The target is the bacterial transcription termination/antitermination protein NusG.

Target sequence: MAQVQPTVRKRWYAVHVMTGQEEKVKQLIERRAKVLGLEDKFGRIVIPRERDTQSRRSGGERHVFPGYILVEMVLDEETWHLVRRTPGVTGFVGAQEGRTDRSGVPVIQPLRDQEVEAILRMMGEEAVRPRAIWHKGETVRIKSGPFADTVGRIEEVNTQRQTLVVMVNLLGRETPVEVDFAQVERV

Starting minibinder: SLSSEEEERIRLRFLRAMYELFRAYIRAWRRYFEGEISREELRRRLREIHREAERVRRAYRRARQ

Structure prediction before any mutation:
Amino acid sequence: MAQVQPTVRKRWYAVHVMTGQEEKVKQLIERRAKVLGLEDKFGRIVIPRERDTQSRRSGGERHVFPGYILVEMVLDEETWHLVRRTPGVTGFVGAQEGRTDRSGVPVIQPLRDQEVEAILRMMGEEAVRPRAIWHKGETVRIKSGPFADTVGRIEEVNTQRQTLVVMVNLLGRETPVEVDFAQVERV
Amino acid sequence: SLSSEEEERIRLRFLRAMYELFRAYIRAWRRYFEGEISREELRRRLREIHREAERVRRAYRRARQ
């Protein structure tokens, strides 16, 4: 029956470029991908810039990582040569020393999803507040849901699911209640 | 003047150092977003990373002369 053809996924790679040439290199990679018929192997190209705070400059983007761009791409012999040979590119960062594939392309570690997320948040995709750090033993108020306005003590913290087990007093008994981080506030 | 092999070795050393600084930069931001460090501590770490990156870039330029 059906032949399953794996979908080739674009991954994110960090590329070092000459400081000050980030925008030029971005545009040149995009143009070269079109000319060489490799557009389908590239996605976004992002220049990391911190969104300025009100205490800095109006309009306020600046290069947080001078000399880096992030490229969403399928890494193979053709795309590696395209990027590597683009004027202004120093090279991919994250290459594993002395390791290449059969085509001579270095084995390059792509960015993890968490790293990409952090960069996009750093760039001010939204106003981002640090996530609350919760510890066992802290007293919290439940803000919403069926236990709204109940005060209890944190018994367990699950950072993966972003949930807490809060011990609340219901009808004279301490009862564990599972709530999301977003549903509580410190008292 | 530098041979092709020497230039490549210098380039790869530079890229390795810049990769470590890139990772440190991202880790500082992640810890800030996860609430593990304050905004003030983030600024301190970023300043240190920027200073080290300047040192690495300067060493790279010198090695290529």
């Amino acid at each position: 029956m059906a032949q399953v053809q794996p979908t080739v996924r674009k991954r994110w790679y960090a590329v070092h470029v000459m400081t000050g040439q980030e925008e030029k290199v971005k545009q040149l990679i995009e143009r070269r991908a079109k000319v060489l018929g490799l557009e389908d192997k590239f996605g976004r190209i992002v220049i990391p810039r911190e969104r300025d705070t009100q205490s800095r400059r109006s309009g306020g983007e600046r290069h947080v990582f001078p000399g880096y761009i992030l490229v969403e791409m399928v890494l193979d012999e053709e795309t590696w040569h395209l990027v590597r040979r683009t004027p202004g590119v120093t090279g991919f960062v994250g290459a594993q020393e002395g390791r290449t594939d059969r085509s001579g392309v270095p084995v390059i570690q792509p960015l993890r999803d968490q790293e990409v997320e952090a960069i996009l948040r750093m760039m001010g995709e939204e106003a981002v507040r640090p996530r609350a750090i919760w510890h066992k033993g802290e007293t919290v108020r439940i803000k919403s849901g069926p236990f709204a306005d109940t005060v209890g003590r944190i018994e367990e913290v699950n950072t993966q699911r972003q949930t807490l087990v809060v011990m609340v007093n219901l009808l004279g008994r301490e009862t564990p209640v599972e709530v999301d981080f977003a549903q509580v506030e410190r008292v | 003047s530098l041979s092709s092999e020497e230039e490549e070795r210098i380039r790869l050393r530079f890229l390795r150092a810049m990769y470590e600084l890139f990772r440190a930069y991202i880790r500082a931001w992640r810890r800030y977003f996860e609430g593990e460090i304050s905004r003030e501590e983030l600024r301190r770490r970023l300043r240190e990373i920027h200073r080290e990156a300047e040192r690495v870039r300067r060493a790279y330029r010198r090695a290529r002369q």

All structures and binding changes here were predicted by computer, and none was measured in the lab.

Step 1 was R11Y/W29H, and the bottom line was far poorer predicted binding. On the binder's first helix, R11 had packed on target R84 and T90 and hydrogen bonded to the T90 backbone, while W29 lay against target E50 and M122. The variant had no reliable pose, so neither edit could be blamed individually.

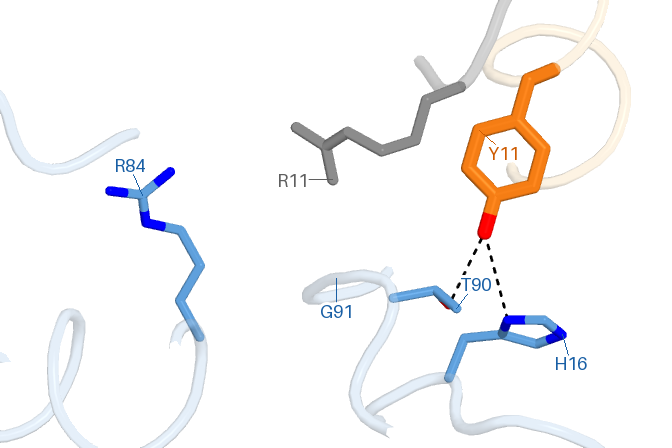
R11Y near target H16, R84, T90 and G91, with the old side chain gray, the new one orange and target residues blue. Throughout, dashed lines are the polar contacts of just the one model drawn; the discussion ignores those that don't recur across predictions.

In step 2, the R11F variant, set against the parent sequence, was a far weaker predicted binder. Again no dependable pose emerged, so changing this position alone was enough. A phenyl ring cannot replace arginine's hydrogen bond, which probably mattered more than relieving the like-charge pairing with target R84.

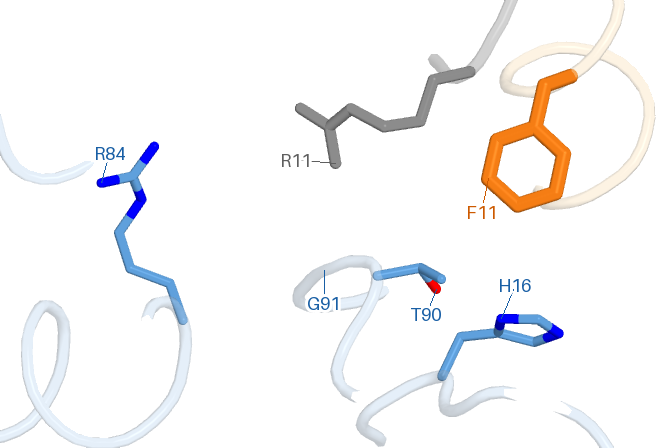
R11F near target H16, R84, T90 and G91.

Under F14H/F33Q in step 3, modelled binding was much worse. Binder F14 had rested on target H16 and T90, and F33 on the helical residues A118, R121 and M122. The complex could not be placed with confidence. Both replacements were more polar and may have cost hydrophobic packing, but their effects were not separated.

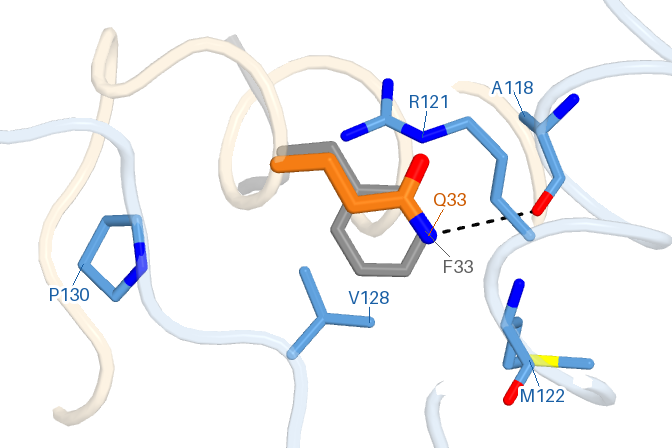
F33Q near target A118, R121 and M122.

Step 4 tried F33Y, and predicted binding stayed put. Tyrosine kept target R121 and M122 but lost A118. Elsewhere, binder Y60 gained target T90 and binder R30 lost target Q114. Keeping the aromatic ring apparently preserved enough packing, while the hydroxyl brought no evident benefit.

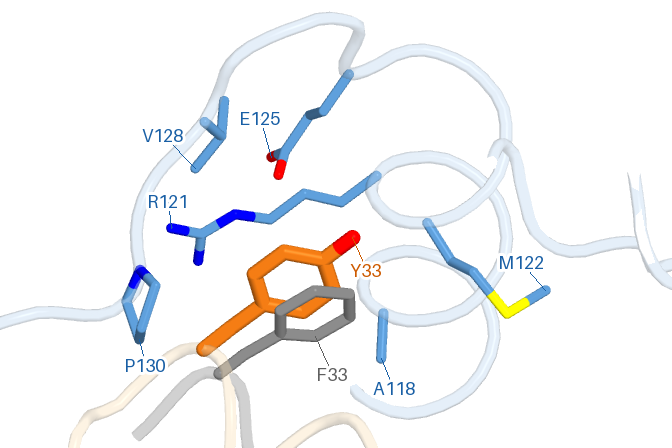
F33Y near target A118, R121 and M122.

For step 5's F14N/R57I variant, computed affinity declined sharply, and no credible pose remained. Binder R57, on the second helix, had only grazed target T19 and P66. Losing the F14 ring from target H16 and T90 seemed the likelier cause, consistent with step 3, although F14 was never edited alone.

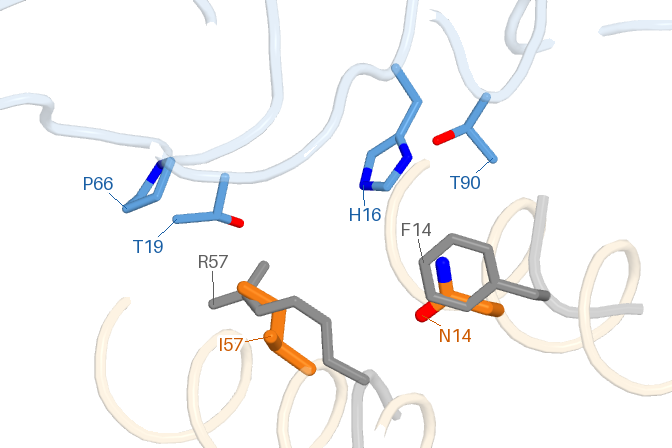
F14N/R57I near target H16, T19, P66 and T90.

When E8K was introduced in step 6, predicted binding weakened. Binder E8 had brushed target R84, whereas lysine found no lasting contact. Binder R11 also lost its charge proximity to R84 and its hydrogen bond to the target T90 backbone. The glutamate may have offset the positive charge of those two arginines, which lysine would instead increase.

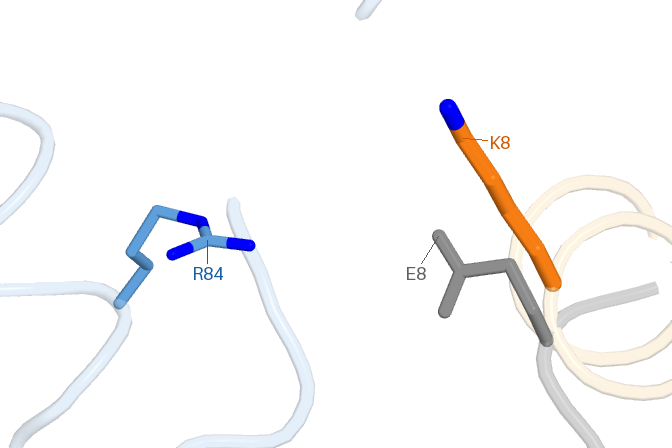
E8K near target R84.

The bottom line on step 7, M18L/G35E, was poorer predicted binding. Leucine reproduced the methionine's packing on target H16 and Y68 and its backbone hydrogen bond to Y68. Binder position 35, in a loop, had no persistent target contact either way. The contacts did not explain the loss.

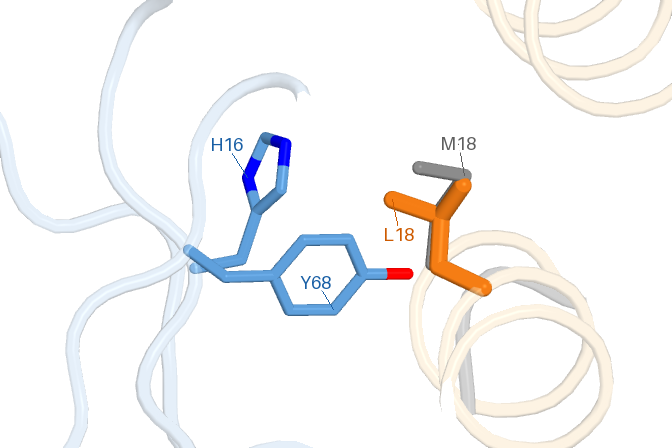
M18L near target H16 and Y68.

In step 8, the F22L variant was predicted to be a stronger binder than the parent sequence. Mid-way along the binder's first helix, F22 had touched target A14, F65, Y68, L70, L111 and I119. Leucine touched only F65 and Y68. A smaller, still hydrophobic side chain may have seated more comfortably in this nonpolar patch, so a longer contact list need not mean a better fit. F22L was carried forward into the parent sequence.

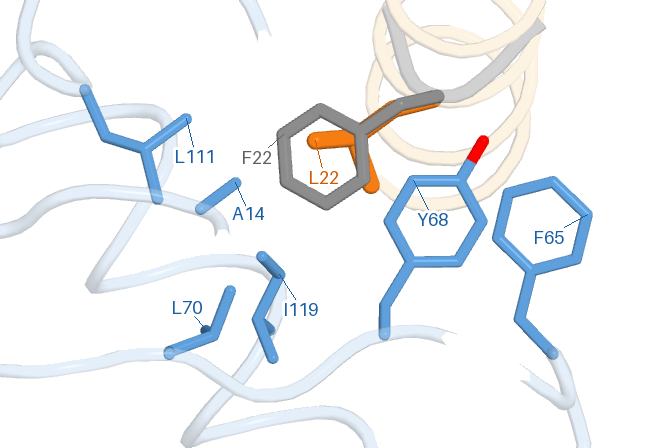
F22L near target A14, F65, Y68, L70, L111 and I119.

Under R11W/A53L in step 9, predicted binding was far worse. Tryptophan packed on target T90 but lost arginine's backbone hydrogen bond and its contact with R84. Binder F14 and L15 also came off T90, and L15 off G91. Position 53, on the second helix, touched target F65 before and after. The result fitted the earlier trouble with rings at position 11, though A53L could have contributed.

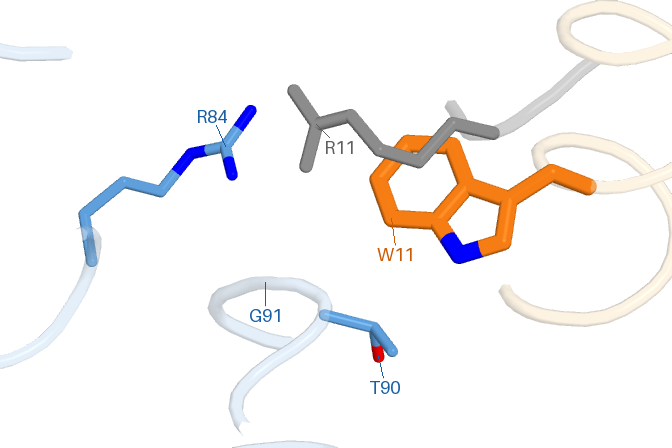
R11W near target R84, T90 and G91.

With Y25I in step 10, modelled binding stayed about level. Binder Y25 had packed on target V64, F65 and M122. Isoleucine retained only F65, and binder H50 lost its own contact with that residue. Hydrophobic contact with F65 was apparently sufficient here, but the parent sequence kept tyrosine.

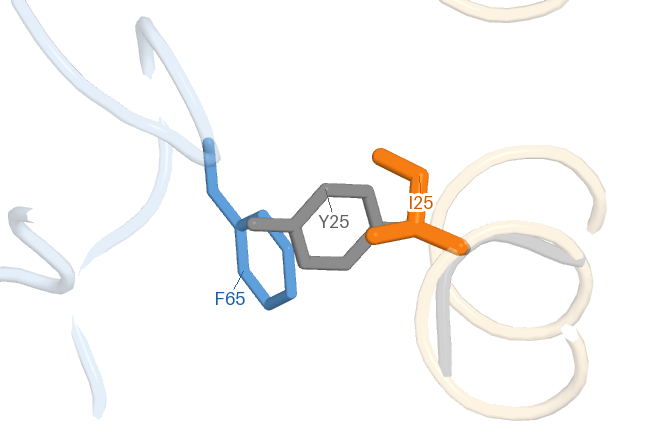
Y25I near target F65, with the old binder overlaid on the new pose.

For the I26M/R30T variant in step 11, predicted affinity declined. Methionine kept target E115 and I119 and added L111. Threonine traded arginine's packing on target A118, and its like-charge proximity to R112, for contact with Q114. Binder Y25 also reached target I119, and binder E34 hydrogen bonded to Q114. These gains left the decline unexplained, and neither edit was tested alone.

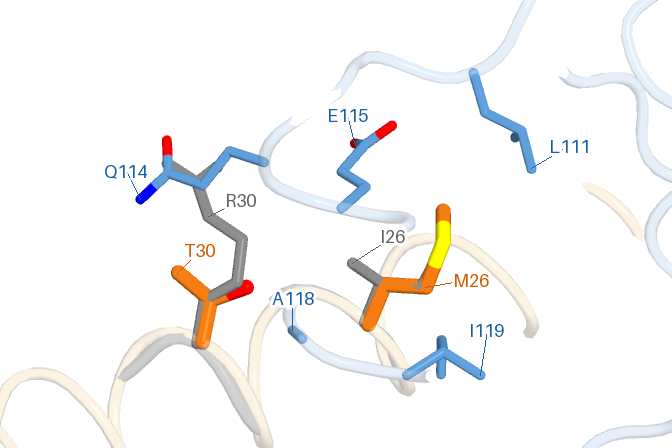
I26M/R30T near target L111, Q114, E115, A118 and I119, with the old binder overlaid on the new pose.

Introducing L15V/L21K in step 12 weakened computed binding greatly. Binder L15 had covered target H16, T90 and G91, but in a shifted pose valine touched V93 instead. Lysine packed on target F65, where L21 had only skimmed F65 and Y68. Binder F14, Y25 and I49 lost target T90, M122 and F65, respectively. Either the shorter side chain at 15 or a charge beside the aromatic patch might have displaced the binder.

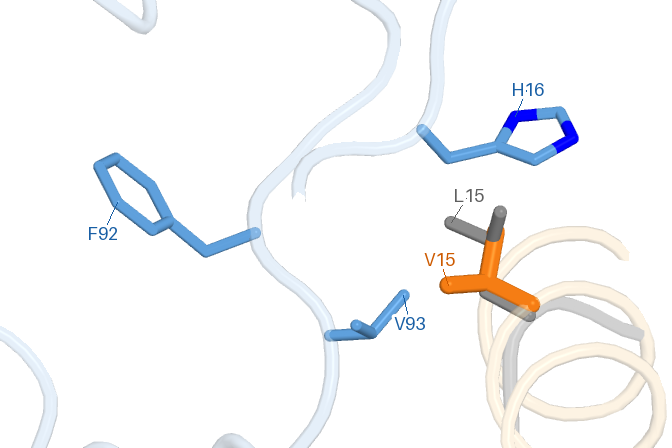
L15V near target H16, F92 and V93, with the old binder overlaid on the new pose.

Step 13 was L21V/L46N, and the bottom line was improved predicted binding. V21 only grazed target Y68, and N46, on the second helix, brushed V64 where leucine had made no regular contact. Binder L22 gained a backbone hydrogen bond to target Y68, I26 gained F65, and W29 gained V64. Meanwhile binder L15, Y25 and I49 lost target H16, M122 and F65, respectively. The benefit was plausibly an indirect resettling against the target's V64–Y68 stretch. Both edits joined the parent sequence.

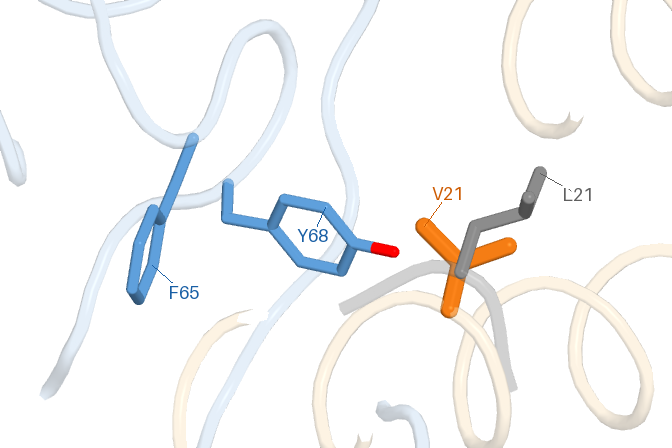
L21V near target F65 and Y68.

In step 14, the R11A variant was a weaker predicted binder than the parent sequence. Alanine made no sustained contact, giving up the packing on target R84 and the hydrogen bond to the T90 backbone. The drop was milder than with the aromatic variants in earlier parent sequences, suggesting that losing arginine carried one cost and fitting a ring another.

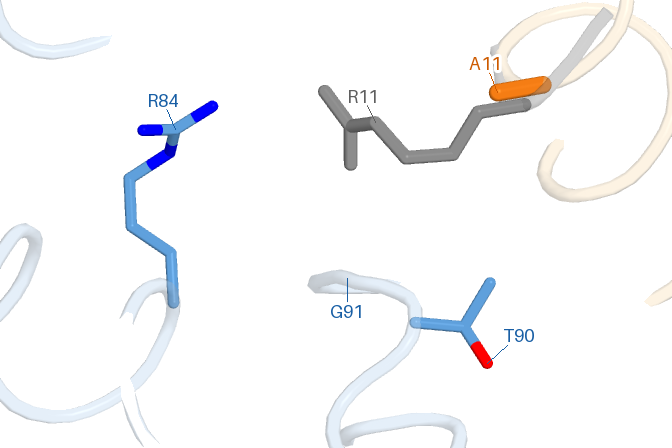
R11A near target R84, T90 and G91.

Under R51A in step 15, modelled binding was essentially unaffected. Neither side chain at this second-helix position engaged the target consistently, which probably explained the tolerance. The edit was not kept.

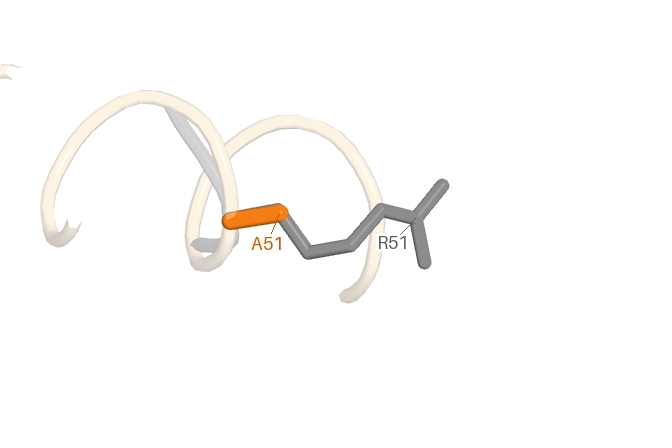
R51A, with no target residue close enough to be drawn.

Step 16 tried L15W, and predicted binding went down steeply. Leucine had packed on target T90 and G91, whereas tryptophan met H16 in a shifted pose. Binder R11 lost its hold on both R84 and the T90 backbone. The indole was probably too bulky to lie so close to the target strand.

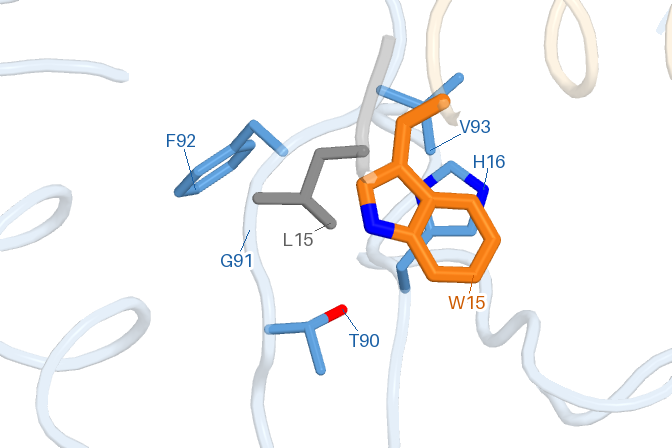
L15W near target H16, T90, G91, F92 and V93.

For the N46M variant in step 17, computed affinity held steady. Methionine packed on target F65 in place of asparagine's light touch on V64, and binder Y25 gained target Y68. Position 46 thus seemed not to need a polar side chain, hinting that L21V mattered in step 13, though it was never isolated. N46 stayed.

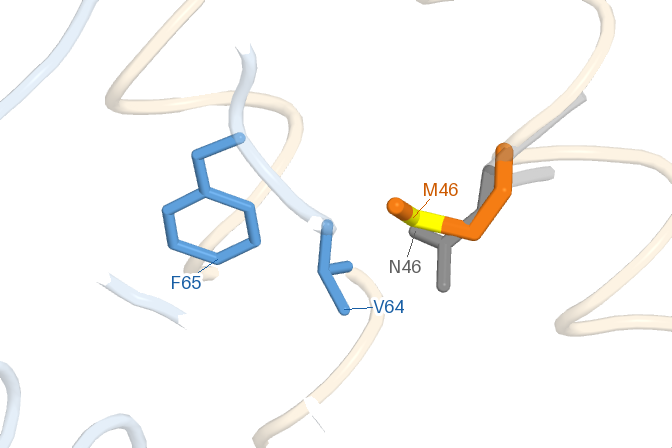
N46M near target V64 and F65.

When R23L/R39Y was introduced in step 18, predicted binding stayed about the same. Neither arginine had kept a stable target contact. L23, on the first helix, skimmed target E115, and Y39, on the second, hydrogen bonded to E50. Such peripheral contacts may do little more than replace water, and the edits were not kept.

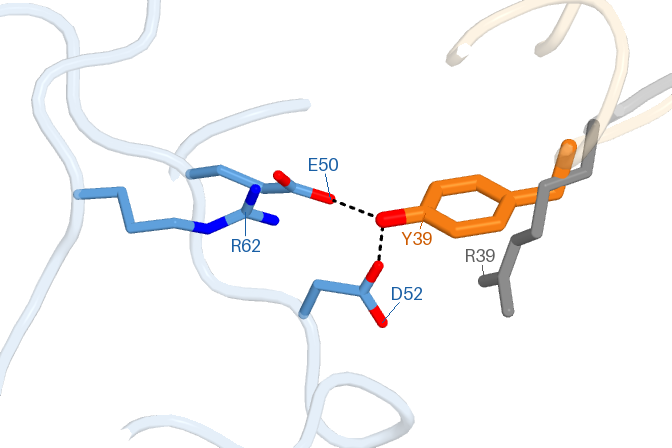
R39Y near target E50, D52 and R62.

The best design overall came from step 13 and carried L21V/F22L/L46N. It had a confidently modelled interface and was predicted to bind far better than the starting design.

Final sequence: SLSSEEEERIRLRFLRAMYEVLRAYIRAWRRYFEGEISREELRRRNREIHREAERVRRAYRRARQ

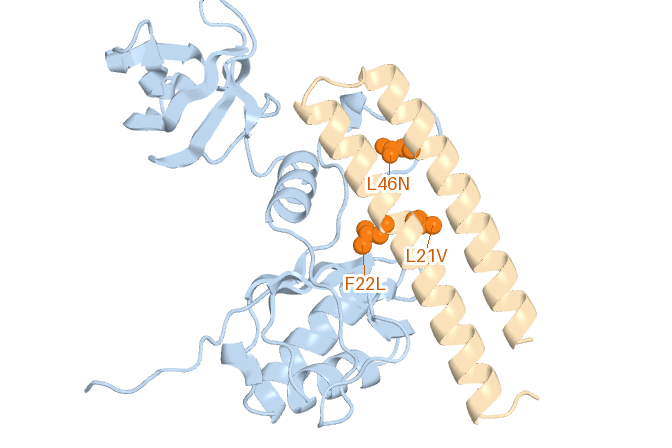
The final complex, with the target pale blue, the binder pale orange and side chains changed from the start as orange spheres.

For this target, the predictions favor a binder whose first helix carries most of the interface. At one end, they favor arginine at 11 to hydrogen bond to the target T90 backbone, glutamate rather than lysine at 8, and leucine at 15 against target T90 and G91. Phenylalanine at 14, on target H16 and T90, also looks worth keeping, though that evidence came from paired edits.

In the middle, they favor leucine over phenylalanine at 22 against target F65 and Y68, flanked by M18 and I26, with V21 and N46 as a pair. Tyrosine or isoleucine serves at 25. At the far end, W29 covers target V64, F65 and M122, R30 meets Q114 and A118, and either phenylalanine or tyrosine at 33 packs on R121 and M122.

The changes to avoid are rings or alanine at 11, tryptophan at 15, and probably polar replacements at 14. Extra contacts from peripheral positions such as 23, 39 and 46 brought no predicted gain by themselves.